Side-chain swaps in a minibinder against a peptidase S24/S26 domain protein

The target was a Peptidase S24/S26A/S26B/S26C domain-containing protein from unclassified Elusimicrobiota, and the sequence used may represent a single domain.

Target sequence: MKVFRLEGSSMLPLFRPGQAVAVAPGRPGAGDCAVYVYGGRNLLHRVAEVCPGGAVFVDDAGRLEPHYVSWAEVRGTVLGGGPLAAGLPGLWYARLRRALYAANPFN

Starting binder sequence: MSFLEEVARLMAEVFGGDPEEFEEKLKRAFEKFLESLSPEARERVGEEMLEFFPELRETYRKVKNREQ

In silico complex, binder last:
């Protein structure tokens, strides 16, 4: 298990900027949060969809477009963050958050 | 406290504002999301979401009534 320090505000309110987050080895499932390498940086976001070769990641704040990440670049699954940070409840929470931004992006 | 209420409270604490305002924004977002789906998908997705967010039930009913 490793500890990652979250940067930025893209996972608020469940994870805060500067928060130390525990990360376990292994592949995340849909709704889980995970640490992965993207654009030469380590990022922490949520899995929207699992594919055979990797996963589609989204941030809870809806600031980035959904993006595909191969399993080779996934570093581990996030522990903690409460019941909405993982699994089926987390998946629906993320879908609700993305619908929030689609409905009222600049209202 | 329900999941929706807890989310609204956390959003208000972090982003500022009234939890009730965030709860209403989440309900409106749910409404718009359901309206973007086919009638068949709407029922399946909406009922699954109500398992975790039961306070969205009134909003779900409003969308379902408009389908008719």
């Amino acid at each position: 298990m490793k500890v990652f320090r979250l940067e930025g505000s893209s996972m608020l309110p469940l994870f805060r900027p500067g928060q130390a987050v525990a990360v376990a080895p292994g592949r995340p499932g849909a709704g889980d949060c995970a640490v992965y390498v993207y654009g030469g940086r380590n990022l922490l976001h949520r899995v929207a969809e699992v594919c055979p070769g990797g996963a589609v990641f989204v941030d809870d704040a809806g600031r980035l477009e959904p993006h595909y990440v191969s399993w080779a670049e996934v570093r581990g699954t996030v522990l903690g963050g409460g019941p909405l940070a993982a699994g089926l409840p987390g998946l629906w929470y993320a879908r609700l958050r993305r619908a929030l931004y689609a409905a009222n992006p600049f209202n | 406290m329900s999941f929706l209420e807890e989310v609204a409270r956390l959003m208000a604490e972090v982003f500022g504002g009234d939890p009730e305002e965030f709860e209403e924004k989440l309900k409106r977002a749910f409404e718009k999301f359901l309206e973007s789906l086919s009638p068949e998908a709407r029922e399946r997705v909406g009922e699954e979401m109500l398992e975790f967010f039961p306070e969205l039930r009134e909003t779900y009913r409003k969308v379902k009534n408009r389908e008719q």

The target site was largely nonpolar. It comprised a helical stretch bearing Leu88, Pro89, Trp92, Tyr93, Leu96, Ala99, Leu100 and Ala103, flanked by Leu12, Pro13, Pro83 and Leu84. The binder, 68 residues long, met it with three helices. All structures and binding effects described here came from computation, not experiment. Every swap was made in the binder, and each trial was compared with the current lead, initially the starting design.

1. The swap p.Leu10Gln, in helix 1, lowered predicted affinity. The binder's Leu10 had rested against target Pro13, whereas the glutamine variant could not be placed reliably on the target. A polar amide was probably a poor partner for the nonpolar proline ring.

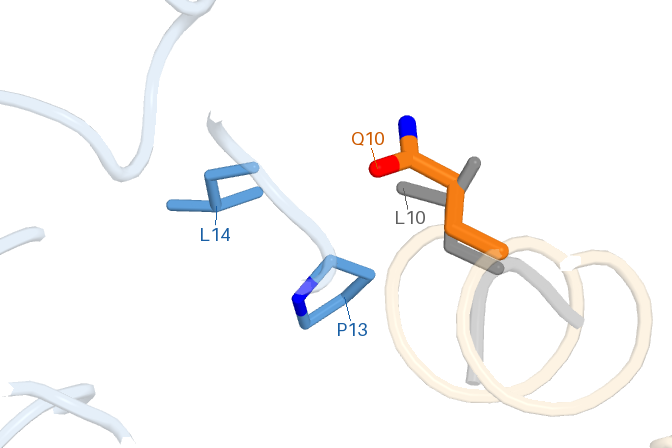
The p.Leu10Gln swap near target Pro13 and Leu14, with the old side chain in gray, the new one in orange and target residues in blue. Dashes in these pictures mark polar contacts in a single prediction; the text goes by what most predictions agree on, which may be fewer bonds.

2. With p.Glu48Ile, in helix 3, the design was inferior by the score. The glutamate had both lain against target Trp92 and hydrogen-bonded to it. Isoleucine cannot form that side-chain bond, which may have contributed, but the variant's binding position was too uncertain to tell.

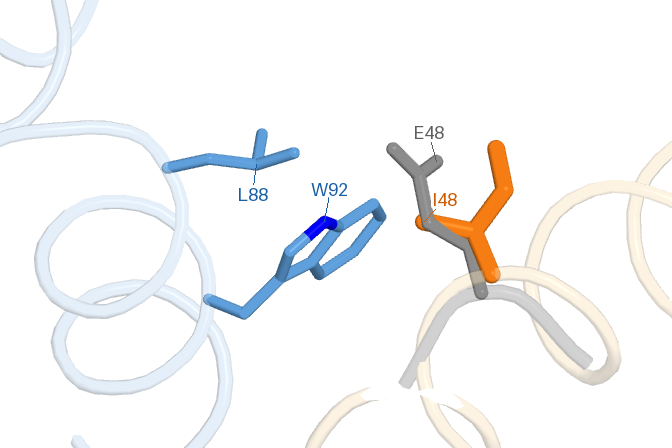
The p.Glu48Ile variant laid onto the earlier pose, with target Leu88 and Trp92.

3. Predicted affinity decreased with p.Phe53Leu, in the loop after helix 3. The phenylalanine had contacted target Trp92 and Tyr93, and no dependable model of the new complex emerged. Leucine, smaller and lacking a flat ring, plausibly covered this aromatic pair less well.

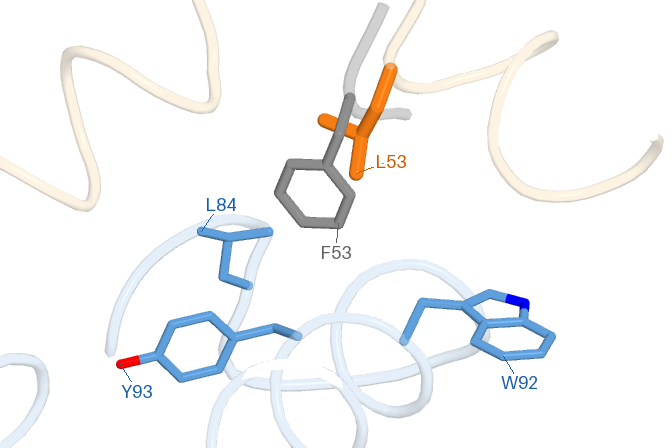
The p.Phe53Leu variant superposed on the earlier pose, with target Leu84, Trp92 and Tyr93.

4. Combining p.Leu10Trp and p.Phe15His in helix 1 made predicted affinity much lower. The original residues had touched target Pro13 and Leu12, respectively, and the variant's placement was unresolved. Added bulk at position 10 or added polarity at position 15 could have been responsible. The starting design remained the current lead.

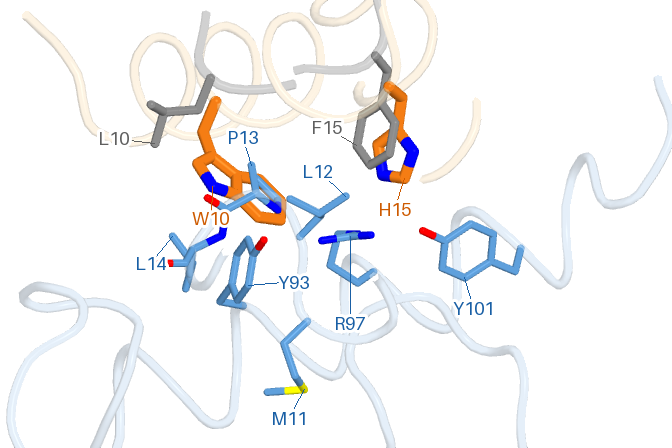
The p.Leu10Trp and p.Phe15His swaps laid onto the earlier pose, with target residues including Leu12, Pro13, Tyr93 and Tyr101.

5. Combining p.Phe15Leu in helix 1 with p.Ser38Pro in a loop made predicted affinity much higher. The binder's Phe15 had touched target Leu12, while Leu15 met Tyr101 instead. Binder Glu6 gained contact with target Leu84, and binder Leu10 with Leu14 and Tyr93. Binder Met11, Leu26 and Phe52 lost contact with target Pro13, Leu96 and Trp92, respectively.

Neither serine nor proline at position 38 touched the target consistently. Leucine may have let helix 1 settle differently, and proline may have stiffened the loop, but their contributions were not separated. Both swaps were carried forward into the current lead.

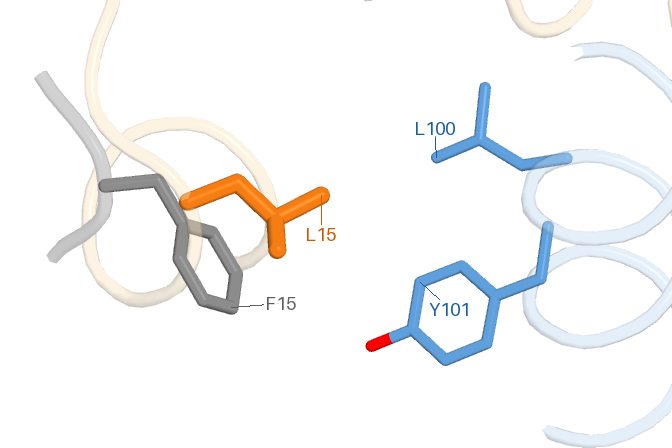
The p.Phe15Leu swap with target Leu100 and Tyr101, the old binder laid onto the new pose.

6. The p.Met11Phe variant was far inferior by the score. In the current lead, this helix 1 methionine lay among target Tyr93, Arg97 and Leu100. The variant had no trustworthy docked position, suggesting that a rigid ring could not follow a space suited to a slender, flexible chain.

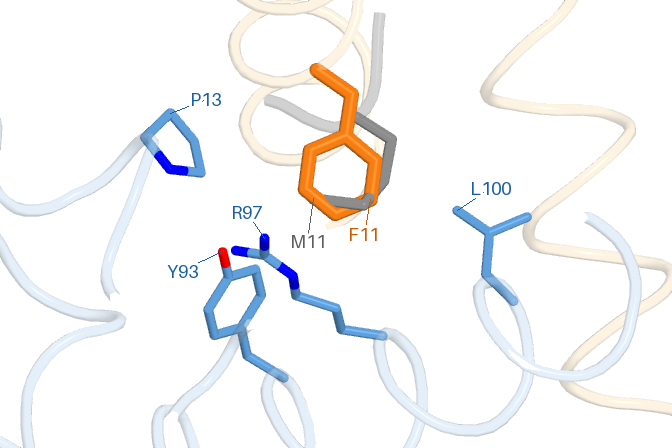
The p.Met11Phe swap beside target Pro13, Tyr93, Arg97 and Leu100.

7. At the same position, p.Met11Gln sharply decreased predicted affinity. The methionine's contacts with target Tyr93, Arg97 and Leu100 gave way to an uncertain arrangement. Glutamine is similar in length but polar, so the site appeared to need nonpolar character as well as reach.

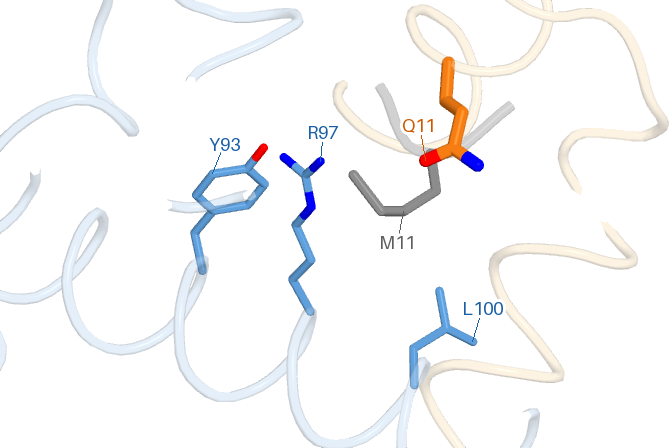
The p.Met11Gln variant laid onto the earlier pose, with target Tyr93, Arg97 and Leu100.

8. Predicted affinity was far lower after the paired helix 2 swaps p.Leu26Ile and p.Phe33Leu. The binder's Leu26 had contacted target Leu100, and its Phe33 had contacted Trp92. The new complex could not be modelled with confidence. Branching nearer the backbone at position 26 or removal of the ring at position 33 might have spoiled the fit.

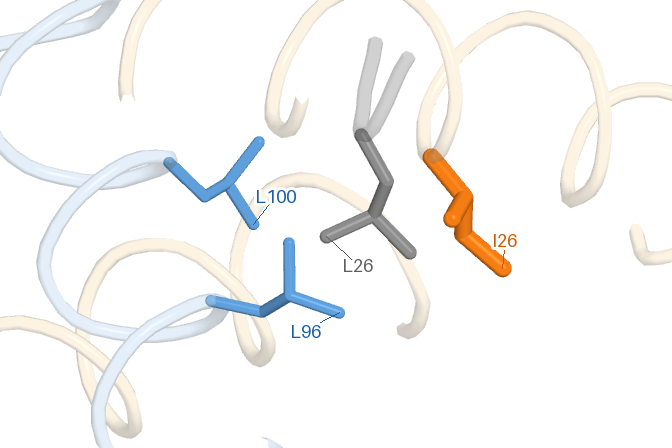
The p.Leu26Ile swap near target Leu96 and Leu100, the variant superposed on the earlier pose.

9. Predicted affinity increased with p.Phe3Leu, at the start of helix 1. The phenylalanine had touched target Pro83, Leu84 and Pro89, of which leucine kept only Pro83. Binder Val7, Leu15 and Glu48 gained contact with target Leu84, Phe106 and Leu88, respectively, while binder Leu10 left Leu14. The smaller side chain may have allowed better seating elsewhere. This variant became the current lead.

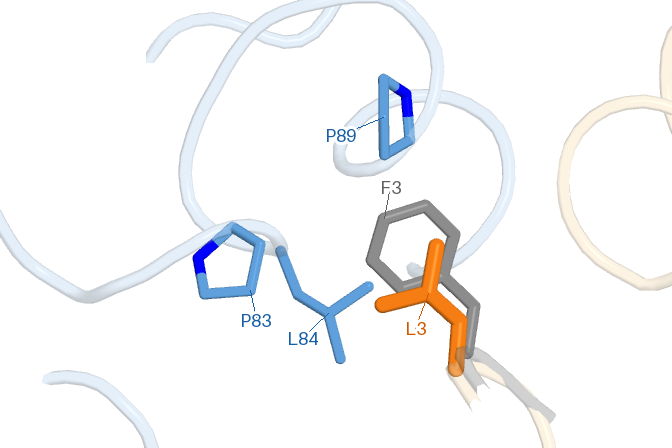
The p.Phe3Leu swap with target Pro83, Leu84 and Pro89.

10. Adding a hydroxyl through p.Phe52Tyr, in helix 3, left the design far inferior by the score. In the current lead, the phenylalanine touched target Leu88, Pro89 and Trp92, but tyrosine missed Trp92. Binder Leu15 also lost target Phe106, while binder Val14 gained Pro13. The hydroxyl may have been hard to accommodate on this nonpolar patch.

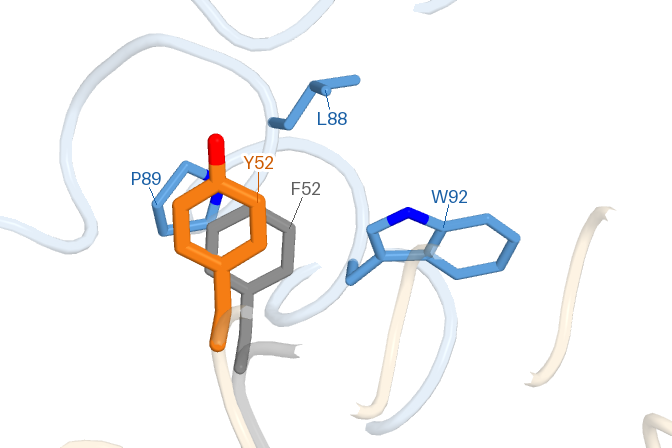
The p.Phe52Tyr swap beside target Leu88, Pro89 and Trp92.

11. Two swaps, p.Val14Trp in helix 1 and p.Met49Trp in helix 3, greatly decreased predicted affinity. The binder's Val14 had only grazed target Leu12, Pro13 and Arg97, whereas Trp14 pressed against them. Its Trp49 kept the methionine's contacts with target Trp92 and Leu96 and added Arg95.

Elsewhere, binder Leu3 moved from target Pro83 to Pro89, binder Val7 moved from Leu84 to Leu96, and binder Met11 lost Tyr93. One or both large rings may have displaced helix 1, outweighing their own added contact.

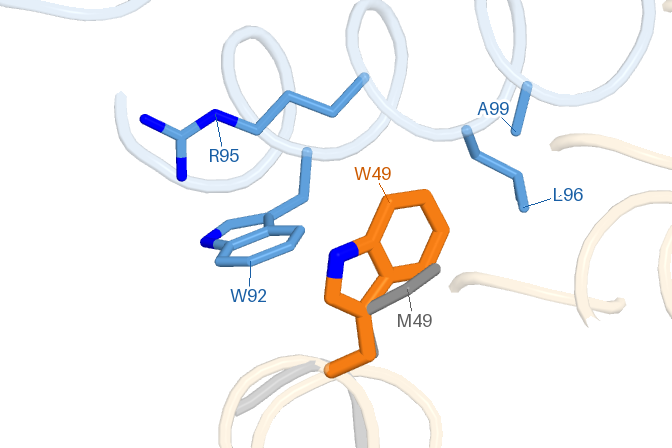
The p.Met49Trp swap with target Trp92, Arg95, Leu96 and Ala99, the old binder laid onto the new pose.

12. Repeated on the current lead, which now carried Leu3, p.Met11Gln gave lower predicted affinity. Glutamine retained target Arg97 and Leu100 and hydrogen-bonded to Tyr101, but lost Tyr93. Binder Leu10 gained target Leu14, and binder Val14 gained Pro13. The new bond apparently did not compensate for the methionine's nonpolar packing.

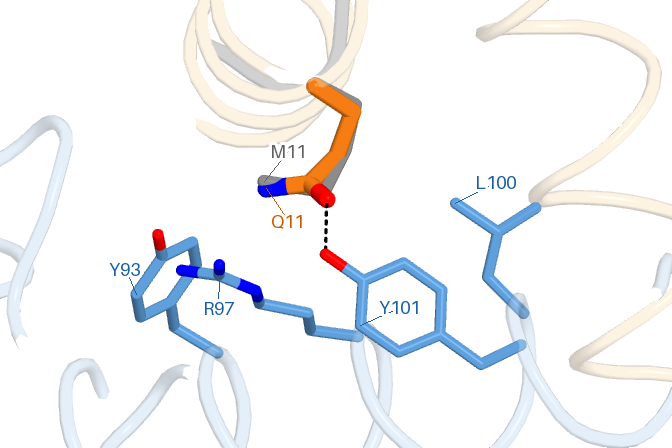
The p.Met11Gln swap among target Tyr93, Arg97, Leu100 and Tyr101.

13. The design bearing p.Glu6Asp in helix 1 and p.Phe22Met in helix 2 was inferior by the score. The shorter aspartate scarcely reached target Leu84, which the glutamate had contacted, while methionine kept the phenylalanine's contact with Leu100. Binder Leu15 and Glu48 lost target Phe106 and Leu88, whereas binder Val14 and Phe33 gained Pro13 and Ala99. These mixed changes did not single out either swap.

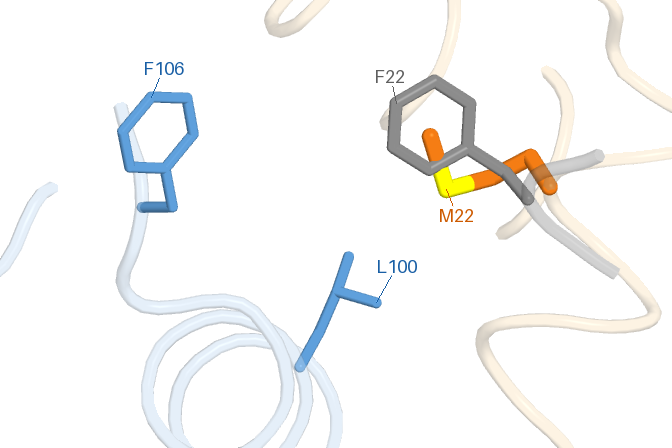
The p.Phe22Met swap near target Leu100 and Phe106.

14. When p.Leu10Gln was tried on the current lead, predicted affinity decreased steeply. The leucine had by then contacted both target Pro13 and Tyr93, and the variant again lacked a reliable placement. Losses in two backgrounds supported a preference for a nonpolar side chain here.

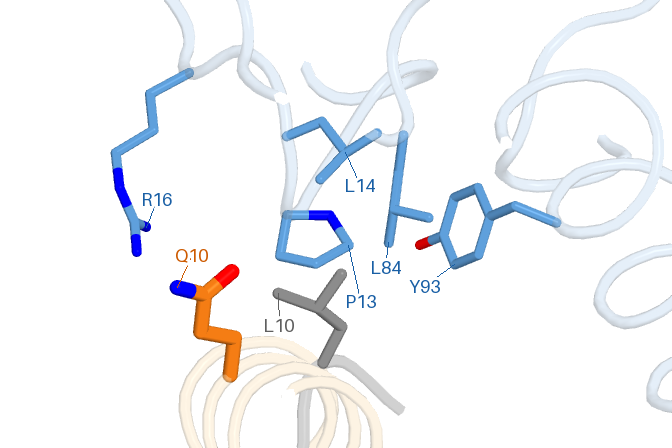
The p.Leu10Gln swap with target Pro13, Leu14, Arg16, Leu84 and Tyr93.

15. The helix 2 swap p.Phe33Trp was superior by the score. Phenylalanine had touched only target Trp92, whereas tryptophan extended to Arg95 and Ala99. Binder Val14 gained target Leu12, although binder Leu3 lost Pro83 and binder Glu6 and Val7 lost Leu84. The broader ring probably covered more of the target helix, with the small alanine leaving room for it. The swap was kept in the current lead.

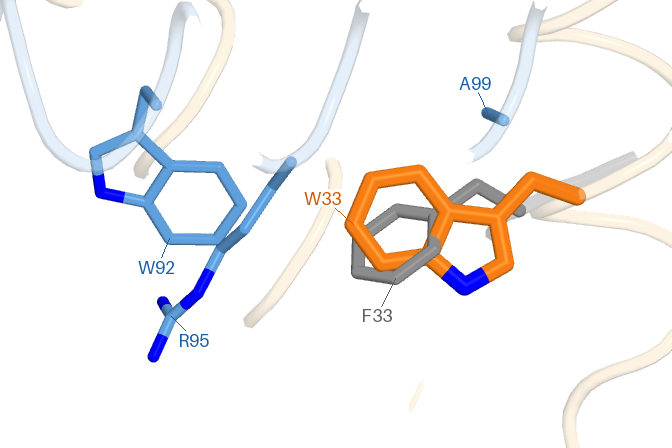
The p.Phe33Trp swap beside target Trp92, Arg95 and Ala99.

16. Together, p.Lys25Glu in helix 2 and p.Phe52Met in helix 3 gave much lower predicted affinity. Position 25 only brushed target Leu100 and Asn104 with either charge. Methionine at position 52 kept target Leu88 and Pro89 but lost Trp92, as tyrosine had. That parallel pointed toward position 52, although an effect of the charge reversal could not be excluded.

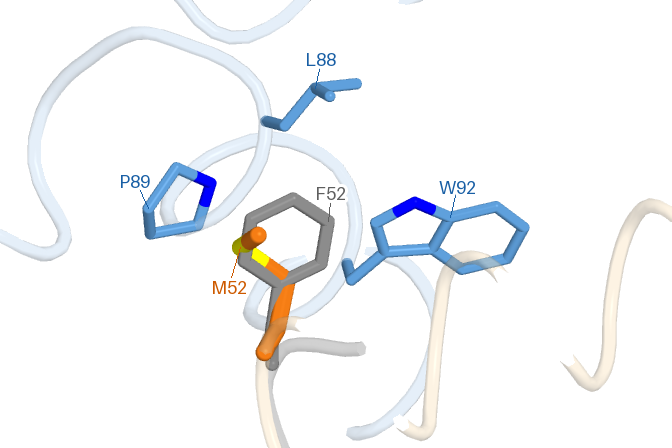
The p.Phe52Met swap with target Leu88, Pro89 and Trp92.

17. Relocating the helix 2 tryptophan through p.Leu26Trp and p.Trp33Leu produced a design far inferior by the score. The binder's Leu26 had touched target Leu96 and Leu100, while Trp26 touched Tyr93, Leu96 and Arg97. Its Leu33 retained target Trp92 but not Arg95 or Ala99.

Binder Met11 lost target Tyr93 and Leu100, and binder Leu15 lost Tyr101. In return, binder Val7 regained target Leu84 and binder Glu48 hydrogen-bonded to Trp92. The new ring may have intruded on the methionine's space, but reduced coverage at position 33 could also explain the result.

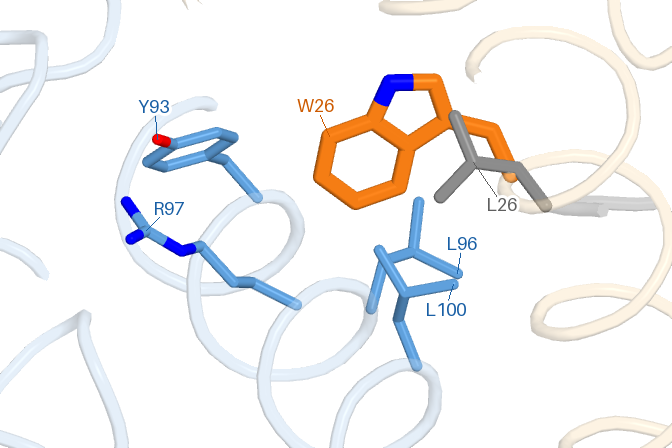
The p.Leu26Trp swap with target Tyr93, Leu96, Arg97 and Leu100.

18. On its own, p.Leu10Trp markedly decreased predicted affinity. The leucine had lain against target Pro13, and the tryptophan variant could not be positioned with any certainty. Taken with the glutamine results, this suggested that the position needed moderate size as well as nonpolar character.

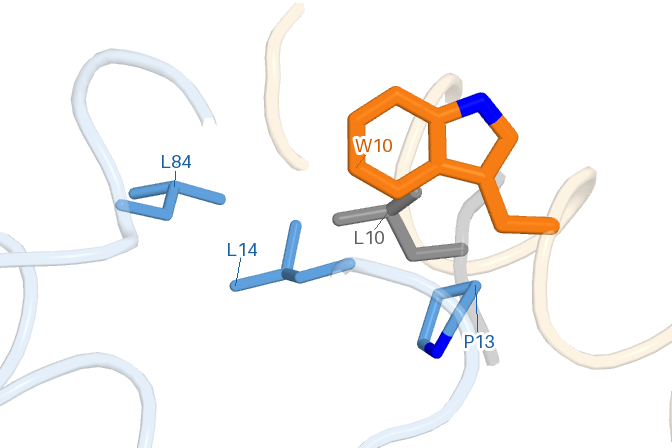
The p.Leu10Trp swap near target Pro13, Leu14 and Leu84.

19. Predicted affinity was lower with p.Leu15Phe in helix 1 and p.Phe22Leu in helix 2. The restored phenylalanine returned to target Leu12, giving up the leucine's contacts with Tyr101 and Phe106. Binder Leu22 hardly reached target Leu100, on which Phe22 had rested. Either loss could have mattered, and neither swap was retained.

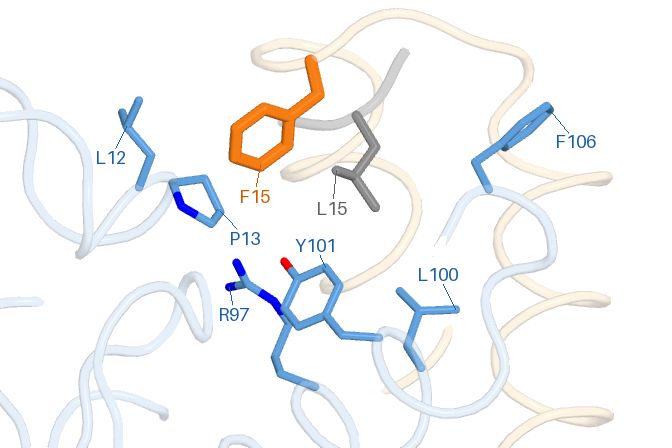
The p.Leu15Phe swap with target Leu12, Pro13, Arg97, Leu100, Tyr101 and Phe106.

The best design overall came from trial 15 and carried p.Phe3Leu, p.Phe15Leu, p.Phe33Trp and p.Ser38Pro. It was far superior to the starting design by the score, and its interface was predicted with confidence.

Final binder sequence: MSLLEEVARLMAEVLGGDPEEFEEKLKRAFEKWLESLPPEARERVGEEMLEFFPELRETYRKVKNREQ

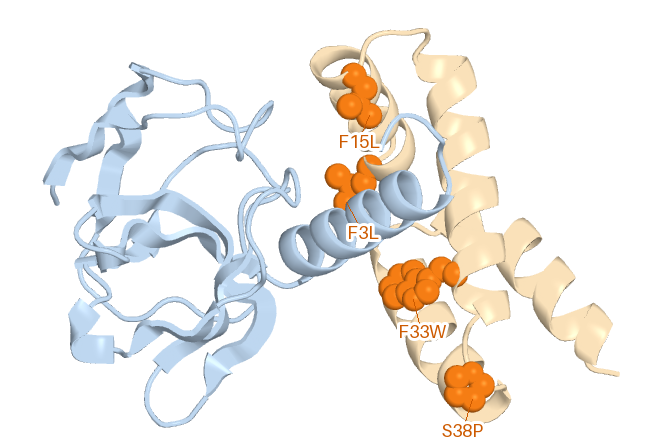
The whole final complex, with the target in pale blue, the binder in pale orange and side chains that differ from the start as orange spheres.

For this target, the predictions favored closely fitted nonpolar side chains. Target Trp92 was the hub, contacted by binder Trp33, Val45, Glu48, Met49, Phe52 and Phe53. The preferred binder residues there were tryptophan at 33, reaching target Arg95 and Ala99; phenylalanine at 52, over Leu88 and Pro89; phenylalanine at 53, beside Tyr93; and glutamate rather than isoleucine at 48.

Along helix 1, the predictions favored a medium-sized leucine at 10 against target Pro13, and a flexible methionine at 11 among Tyr93, Arg97 and Leu100. Leucine outperformed phenylalanine at 3, although it had no final target contact. Binder Leu15 against target Tyr101 and Phe106, Phe22 and Leu26 against Leu100, and Pro38 in the loop also belonged to the favored design, but were tested only in paired swaps.

The predictions argued against polar groups at binder positions 10, 11 and 52, large rings at 10 and 11, and paired tryptophans at 14 and 49. Extra contacts or a new hydrogen bond did not ensure higher predicted affinity when existing packing was lost.